# Designing a minibinder against a DUF2853 family protein

A histidine near the end of the target's chain offers a ring that can both nestle against hydrophobic side chains and form hydrogen bonds. It shares the binding site with a lysine, a tyrosine and a helix rich in acidic residues. The target is a DUF2853 family protein from the Patescibacteria group, and its partner is a helical minibinder of 91 residues. Nothing here is measured: all structures and outcomes are computed.

Target sequence: MATKDEMMEKYKEQLGDLGVAVDEALLDWVVDAVGPANYQDDARTVACSDKSELESVYSGFVADELKETDHEQGMDAIESVCEEMNGINQKYRAVFYYLLAKHYGK

Starting binder: NIEADFEKMRELAKELPEEDRKRFERALRVLRFLEERNNIEFLITQSRVLLAMMEKSKSKKMREFAKKHKETIVAFLARLIAEVIKRLAQQ

Structure prediction before any mutation:
Amino acid sequence: MATKDEMMEKYKEQLGDLGVAVDEALLDWVVDAVGPANYQDDARTVACSDKSELESVYSGFVADELKETDHEQGMDAIESVCEEMNGINQKYRAVFYYLLAKHYGK
Amino acid sequence: NIEADFEKMRELAKELPEEDRKRFERALRVLRFLEERNNIEFLITQSRVLLAMMEKSKSKKMREFAKKHKETIVAFLARLIAEVIKRLAQQ
């Protein structure tokens, strides 16, 4: 089973592939927000083709943690991250959440 | 002014089929959100994402739109970024 440190290195690699600078404190916070899903094969990735999964990202992170209660705004942010990560086959949930946090100025 | 620039972009979007137009207009809403918050890092990021999305689109209509209006769209993105940089320099 992967450790938190091992997953952190994978997330930094994916952010590097995207040309995004790594704020380690922010990434650490986001990894904690993702929780157990970091360590479960299916749960550690986000499928942009699955609209119910994107709605869960909105309710569970964008609304709850990032405090965006405007659903259209939140979904626009989510879809913009999908566009940013276009071409990445396995989109790590923690990286997805990290980019959402940056969208909101965190 | 910035609102007039965004309205011009929305007017251009009317040339696109509905699916392509929705994708372009969502990008405009995201750019507006980032501009209003002076989020310069992600404003630059999402500007690049918009250009790449249009140029690499599987939609021939979107690719033709990008080619036809590239100078106008790049100028819009440049003005948006410059305005935010100006605001940040004045803080």

In the starting model, binder helix 2 lays arginines along the target's Asp76, Glu79 and Glu83, while helix 3 meets Glu84 and Lys102. Both helices and the loop between them converge on that histidine, target His103. Every mutation is made in the binder, and each mutant is compared with the parent sequence, meaning the best design at that point.

1. The first mutant combines p.Arg26Lys and p.Phe42Leu. In helix 2, Arg26 lies against target Asp76 and Glu79; in helix 3, Phe42 rests on target Leu99, Lys102 and His103. The predicted interaction suffers badly. Lys26 forms a salt bridge with Glu79, but Leu42 no longer reaches Leu99, and binder Phe33 loses His103. Leucine may be too small to replace the ring, though either mutation could be responsible.

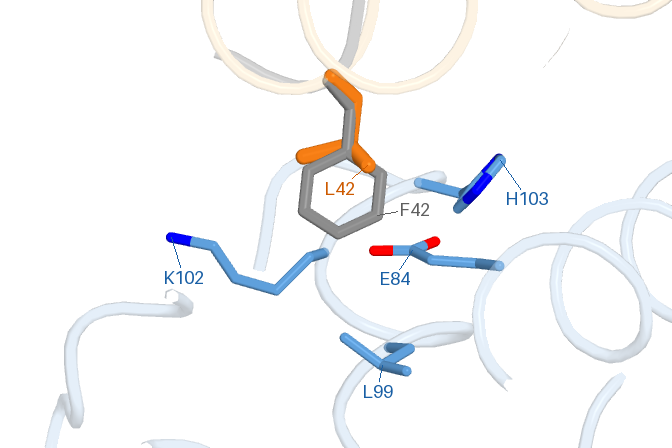
The p.Phe42Leu site, with the old side chain in gray, the new one in orange, and target Glu84, Leu99, Lys102 and His103 in blue. Here and below, any dashes link polar atoms that lie close in one sampled model; the discussion ignores those that don't recur across predictions.

2. Next, p.Phe42Asp replaces the same ring, while p.Gln46Thr changes a helix 3 residue that hydrogen-bonds to target Glu84. Relative to the parent sequence, the pair is predicted to strongly disfavor complex formation. The binder cannot be placed reliably. Aspartate brings a negative charge to a partly hydrophobic patch, and threonine is probably too short for glutamine's hydrogen bond.

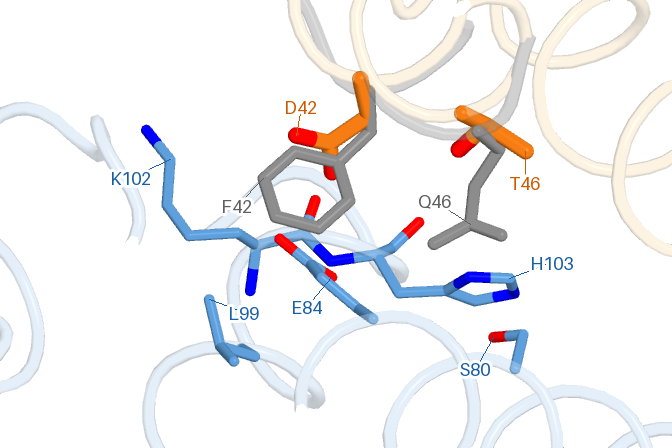
Mutations p.Phe42Asp and p.Gln46Thr overlaid on the parent's pose, with target Ser80, Glu84, Leu99, Lys102 and His103.

3. This mutant carries p.Leu34Val in helix 2 and p.Glu41Arg in helix 3. Leu34 touches target His103, and Glu41 forms a salt bridge with target Lys102. Against the target, it is predicted to perform far worse than the parent sequence. No dependable arrangement emerges. Arginine would face a like charge in Lys102, and the shorter valine may fall short of His103.

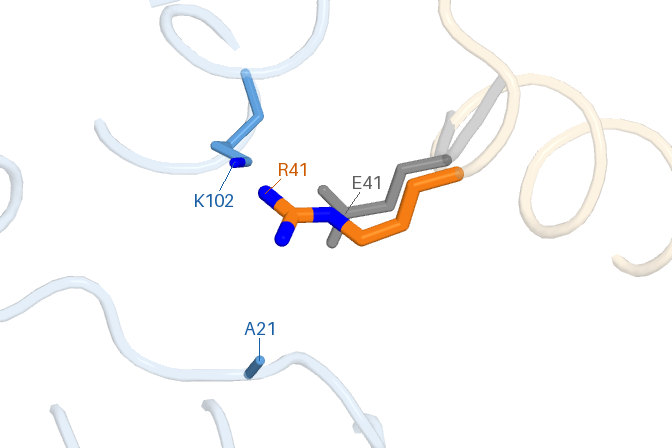
Mutation p.Glu41Arg overlaid on the parent's pose, beside target Ala21 and Lys102.

4. Both p.Arg29Lys and p.Phe33Lys fall in helix 2, where Arg29 pairs with target Asp76 and Phe33 lies against target Gln73, His103 and Tyr104. Predicted binding is sharply down versus the parent sequence. The complex is too uncertain to assign contacts. Lysine preserves the charge at position 29, so the lost aromatic ring is a natural suspect, although the mutant does not isolate it.

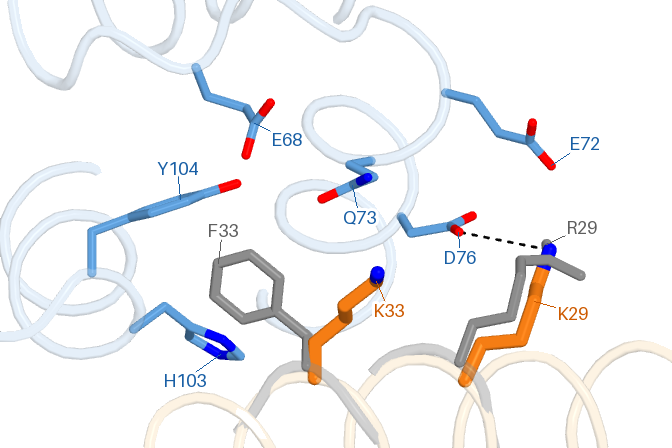
Mutations p.Phe33Lys and p.Arg29Lys with target Glu68, Glu72, Gln73, Asp76, His103 and Tyr104.

5. Here p.Arg29Asn replaces the partner of target Asp76, and p.Leu34Phe replaces the leucine against target His103. The modelled interaction suffers greatly, leaving no trustworthy binding geometry. Asparagine has neither arginine's charge nor its reach, and phenylalanine may crowd the histidine.

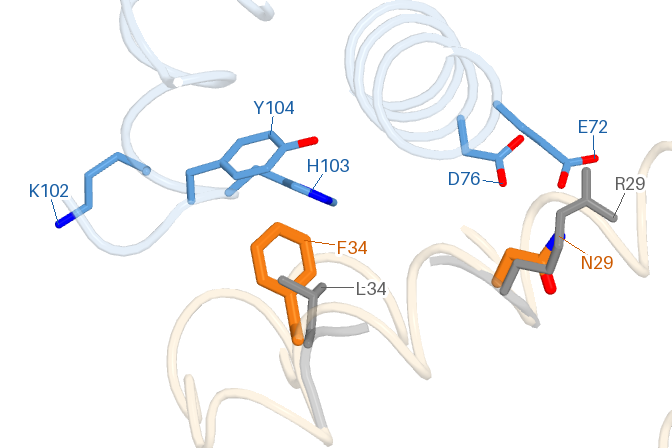
Mutations p.Leu34Phe and p.Arg29Asn on the parent's pose, with target Glu72, Asp76, Lys102, His103 and Tyr104.

6. The pair p.Arg26Ala and p.Arg29Gln changes neighboring arginines: both meet target Asp76, and Arg26 also touches Glu79. Relative to the parent sequence, the mutations seem to strongly disfavor the computed complex. The binder finds no clear resting place. Both replacements are neutral, which suggests that positive charge opposite this acidic helix is valuable.

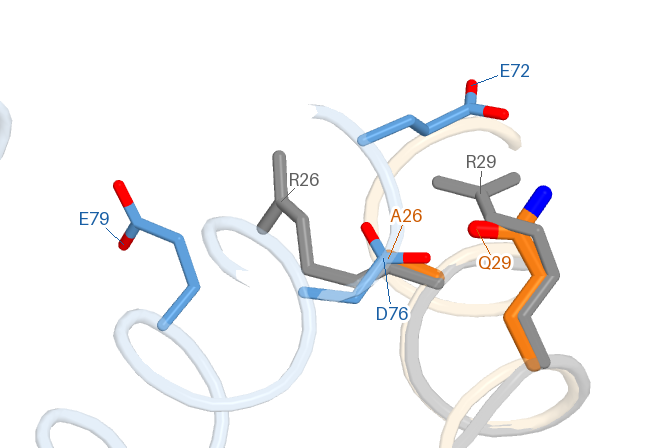
Mutations p.Arg26Ala and p.Arg29Gln on the parent's pose, facing target Glu72, Asp76 and Glu79.

7. Now p.Phe33Leu, at the ring touching target Gln73, His103 and Tyr104, joins p.Glu41Arg, at the salt bridge to target Lys102. The mutant is expected to perform far worse than the parent sequence, and its placement is unresolved. Both mutants carrying Arg41 fare poorly, consistent with repulsion from Lys102, but each also shrinks a hydrophobic side chain near His103.

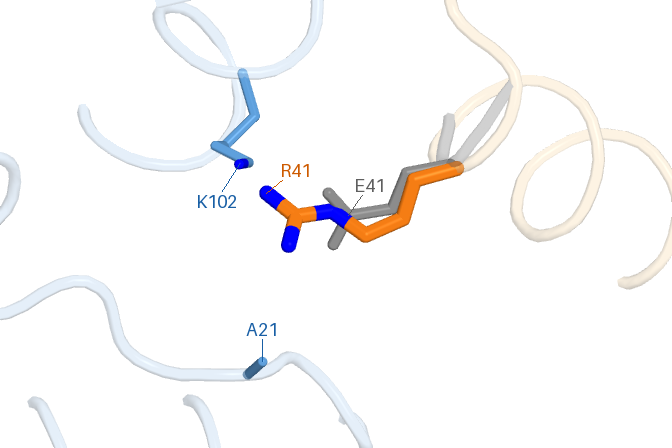
Target Ala21 and Lys102 beside p.Glu41Arg, with the mutant superimposed on the parent's pose.

8. Mutations p.Arg37Tyr and p.Met53Tyr sit at the margins. Arg37 in helix 2 has no lasting target contact, and Met53 in helix 3 only grazes target Glu83. Predicted binding is down versus the parent sequence. Neither tyrosine settles against the target. Binder Phe33 loses Gln73, and binder Gln46 trades its hydrogen bond to Glu84 for one to the backbone of target Ser80, so the cost may be indirect.

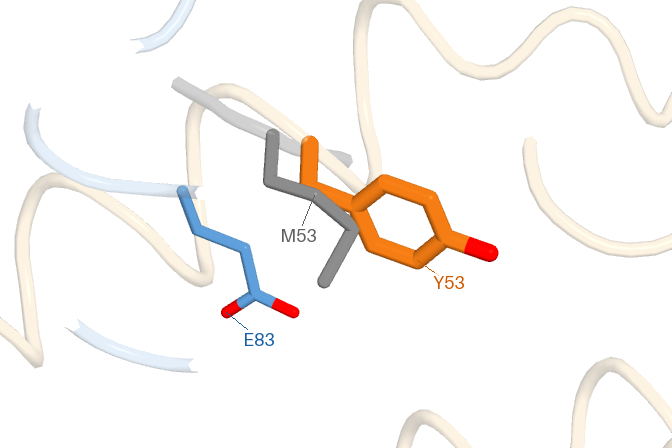
Mutation p.Met53Tyr shown with target Glu83.

9. This mutant pairs p.Leu34Asn, at the contact with target His103, with p.Gln46Ser, at the hydrogen bond to target Glu84. The predicted interaction suffers heavily. Asn34 merely brushes His103, and Ser46 makes no consistent contact. Binder Phe42 also loses Leu99, and binder Thr45 loses Glu84. A polar residue at 34 and a short one at 46 appear to loosen the surrounding interface.

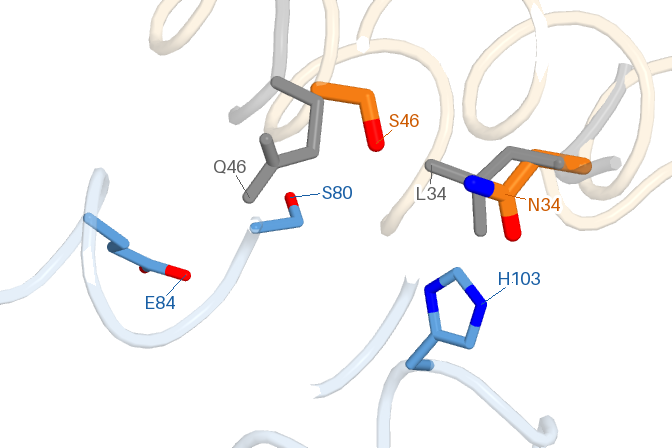
Mutations p.Leu34Asn and p.Gln46Ser with target Ser80, Glu84 and His103.

10. Mutation p.Arg26Lys returns, opposite target Asp76 and Glu79, this time with p.Arg37Ala at a position with no regular target partner. Relative to the parent sequence, they are predicted to strongly disfavor complex formation. Lys26 bridges to Glu79 but leaves Asp76, and binder Phe33 loses Gln73. Both Lys26 mutants fare badly despite that bridge, hinting that arginine's length and broad tip matter as well as its charge. Neither tests lysine alone.

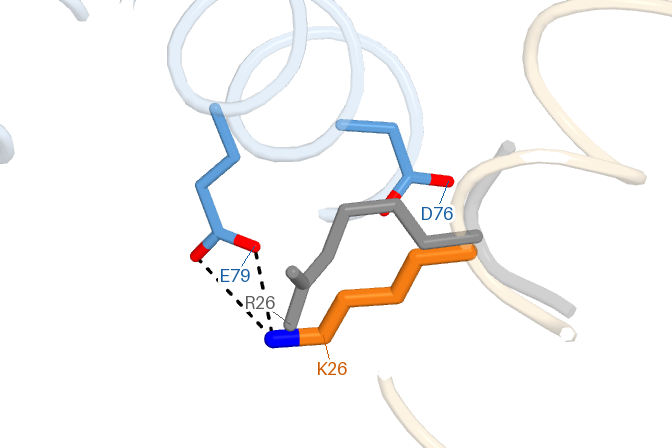
Mutation p.Arg26Lys opposite target Asp76 and Glu79.

11. Two valines change in p.Val30Ala and p.Val49Thr. Val30 in helix 2 sits against target Asp76 and Ser80, and Val49 in helix 3 against target Glu83 and Glu84. The mutant is predicted to perform better than the parent sequence, and takes its place. Ala30 just skims Ser80, while Thr49 keeps valine's contacts. Binder Gln46 now also presses against Glu84 and hydrogen-bonds to the Ser80 backbone, and binder Phe42 reaches target Val20, although Phe33 loses His103. Less bulk at 30 may let the helices settle differently, and threonine's hydroxyl may suit its acidic neighbors. Both mutations carry forward.

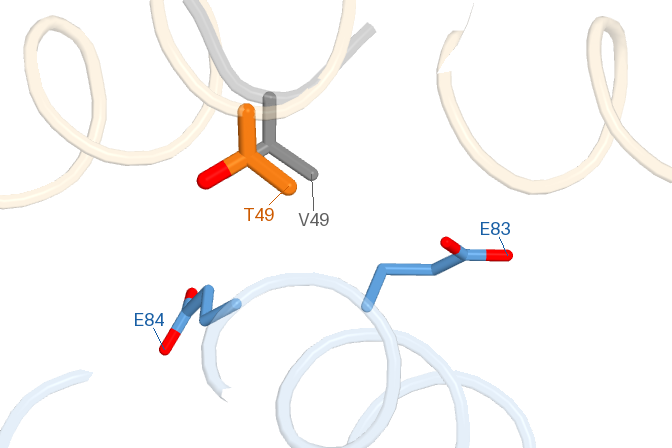
Mutation p.Val49Thr beside target Glu83 and Glu84.

12. On this new parent, p.Met53Arg changes the methionine that grazes target Glu83, and p.Glu64Arg changes a helix 4 residue with no stable target contact. Computed binding is steeply down. Arg53 meets target Glu84, and other contacts appear, including binder Thr45 with Val20 and Thr49 with Gly19. However, binder Arg26 loses Asp76, Phe33 loses Gln73 and Phe42 loses Val20. The binder seems to shift, gaining contacts at the expense of more useful ones.

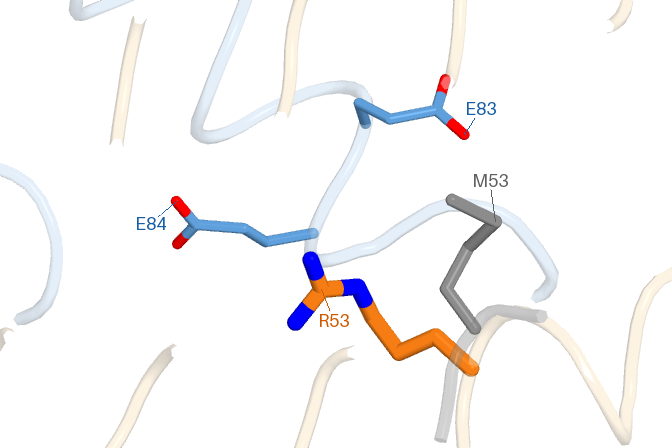
Mutation p.Met53Arg with target Glu83 and Glu84, the parent binder overlaid on the mutant's pose.

13. Here p.Arg23Gln alters the helix 2 salt bridge to target Glu83, and p.Phe42Leu replaces a ring that now touches target Val20, Glu84, Leu99, Lys102 and His103. The predicted interaction suffers severely, with no convincing docked arrangement. Glutamine cannot form an ion pair, and leucine may again underfill the space that phenylalanine occupies.

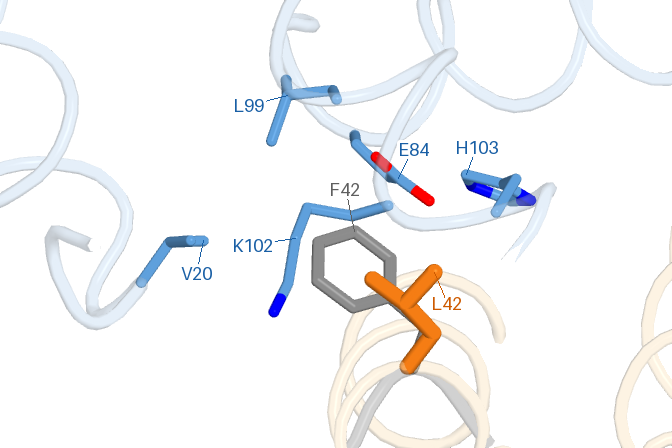
Mutation p.Phe42Leu on the parent's pose, among target Val20, Glu84, Leu99, Lys102 and His103.

14. Mutation p.Met53Arg, at the light contact with target Glu83, now comes with p.Glu71Arg, at a helix 4 position that does not steadily engage the target. Relative to the parent sequence, the pair seems to greatly disfavor the modelled complex. Arg53 again meets Glu84, while binder Arg26 loses Asp76 and Phe42 loses Val20 and Glu84. A similar rearrangement in both mutants points toward Arg53, though each also reverses a charge in helix 4.

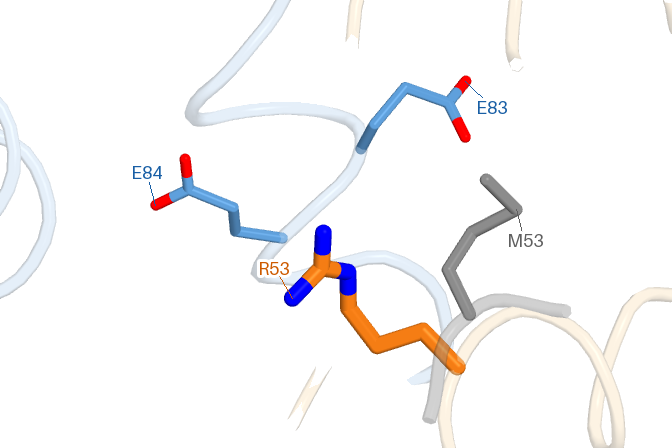
Target Glu83 and Glu84 beside p.Met53Arg, with the parent binder superimposed on the mutant's pose.

15. Adjacent residues change in p.Glu41Lys and p.Phe42Val: the partner of target Lys102, and the ring lodged by target Val20, Leu99 and His103. The mutant is predicted to perform far worse than the parent sequence. Its position on the target is uncertain. Lysine probably repels Lys102, and valine offers even less hydrophobic surface than leucine.

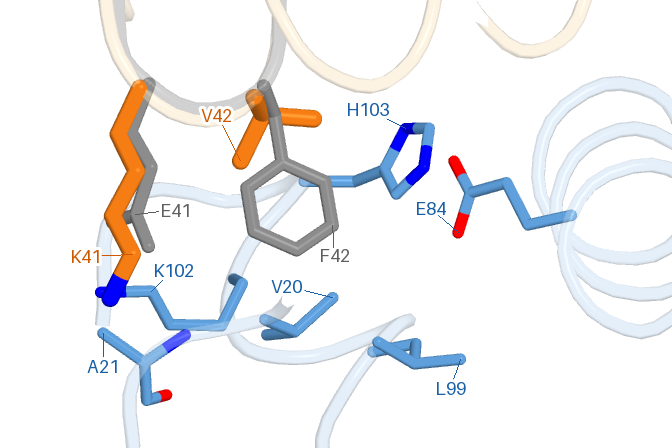
Mutations p.Phe42Val and p.Glu41Lys on the parent's pose, with target Val20, Ala21, Glu84, Leu99, Lys102 and His103.

16. This mutant combines p.Arg29His, at the salt bridge to target Asp76, with p.Thr45Lys, where helix 3 leans on target Glu84. Expected binding is far down versus the parent sequence, and no reliable complex emerges. Histidine is short and mostly neutral, so it probably cannot sustain the bridge. Lysine might attract Glu84, but could be too long for the space.

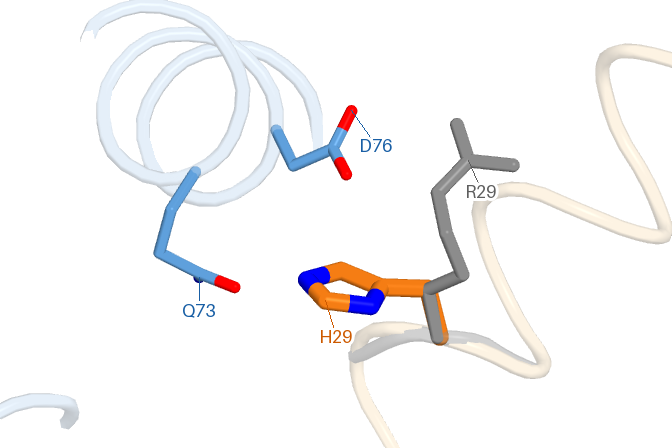
Mutation p.Arg29His on the parent's pose, near target Gln73 and Asp76.

17. Next come p.Arg26Ser and p.Phe33His. In this parent, Arg26 lies along target Asp76 and Glu79 and hydrogen-bonds to Ser80, while Phe33 rests on target Gln73 and Tyr104. The computed interaction suffers greatly, and the binding geometry is left undefined. Serine lacks arginine's reach and charge, and histidine's smaller, more polar ring may be a poor match for Tyr104.

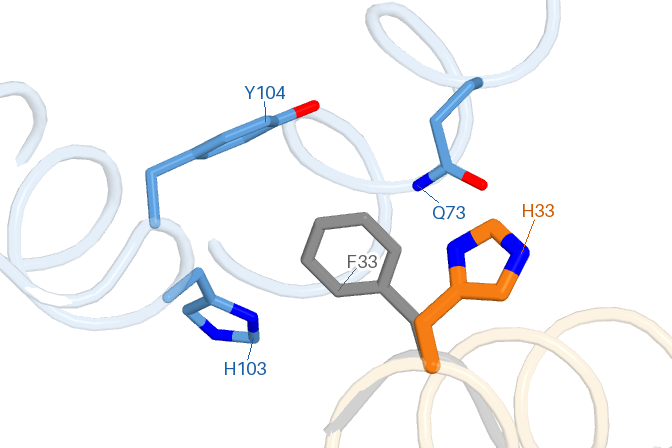
Mutation p.Phe33His on the parent's pose, with target Gln73, His103 and Tyr104.

18. Mutation p.Ala27Met lengthens a helix 2 residue with no persistent target contact, and p.Thr45Val swaps a hydroxyl for a methyl group against target Glu84. Relative to the parent sequence, they are predicted to favor complex formation, and both are kept. Met27 reaches target Glu83, Val45 stays against Glu84, and binder Arg48 gains hydrogen bonds to the backbone of target Leu18 and Gly19. Methionine may cover the carbon stem of Glu83 while valine preserves threonine's shape, but their contributions cannot be separated.

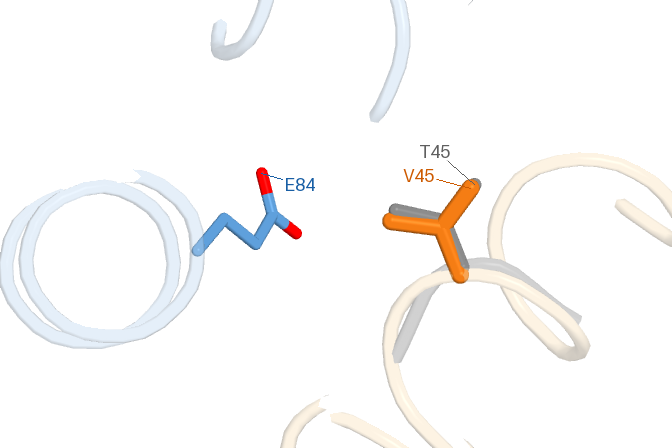
Mutation p.Thr45Val beside target Glu84.

Mutant 18 is the best design overall, carrying p.Ala27Met, p.Val30Ala, p.Thr45Val and p.Val49Thr. Its predicted binding is far better than that of the starting binder, and its interface is modelled with confidence.

Final binder: NIEADFEKMRELAKELPEEDRKRFERMLRALRFLEERNNIEFLIVQSRTLLAMMEKSKSKKMREFAKKHKETIVAFLARLIAEVIKRLAQQ

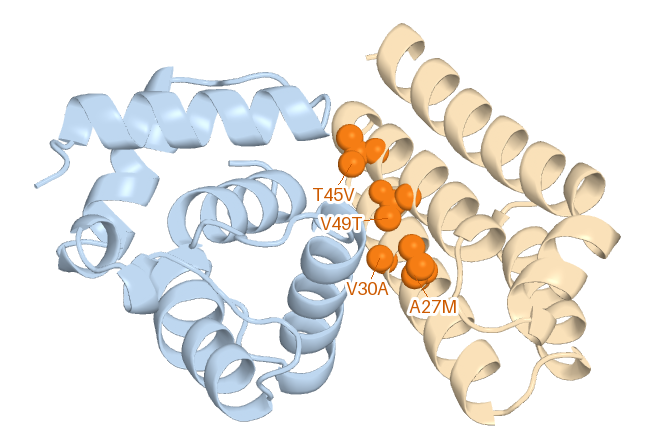
The whole final complex, with the target in pale blue, the binder in pale orange and side chains that differ from the start as orange spheres.

So what does this target want? Along its acidic helix, the predictions favor arginines at binder positions 23, 26 and 29, facing target Glu83, Glu79 and Asp76. Around its last helix they favor hydrophobic side chains: Phe33 against target Tyr104, Leu34 against His103, and Phe42 among Leu99, Lys102 and His103. Binder Glu41 complements target Lys102, and the long, polar Gln46 reaches Ser80 and Glu84. Binder Asn39 and Arg48 add hydrogen bonds to the target's backbone, though neither is tested by mutation.

The predicted gains come from adjusting the fit around those residues: methionine at 27 together with valine at 45, and a small alanine at 30 together with threonine at 49. Because mutations always come in pairs, preferences at single positions remain inferences. With that caution, the predictions argue against replacing the three arginines, even with lysine, against positive charge at 41, and against shortening Gln46. They also discourage smaller or polar substitutes for Phe33 and Phe42, changes to Leu34, lysine at 45, and arginine or tyrosine at 53.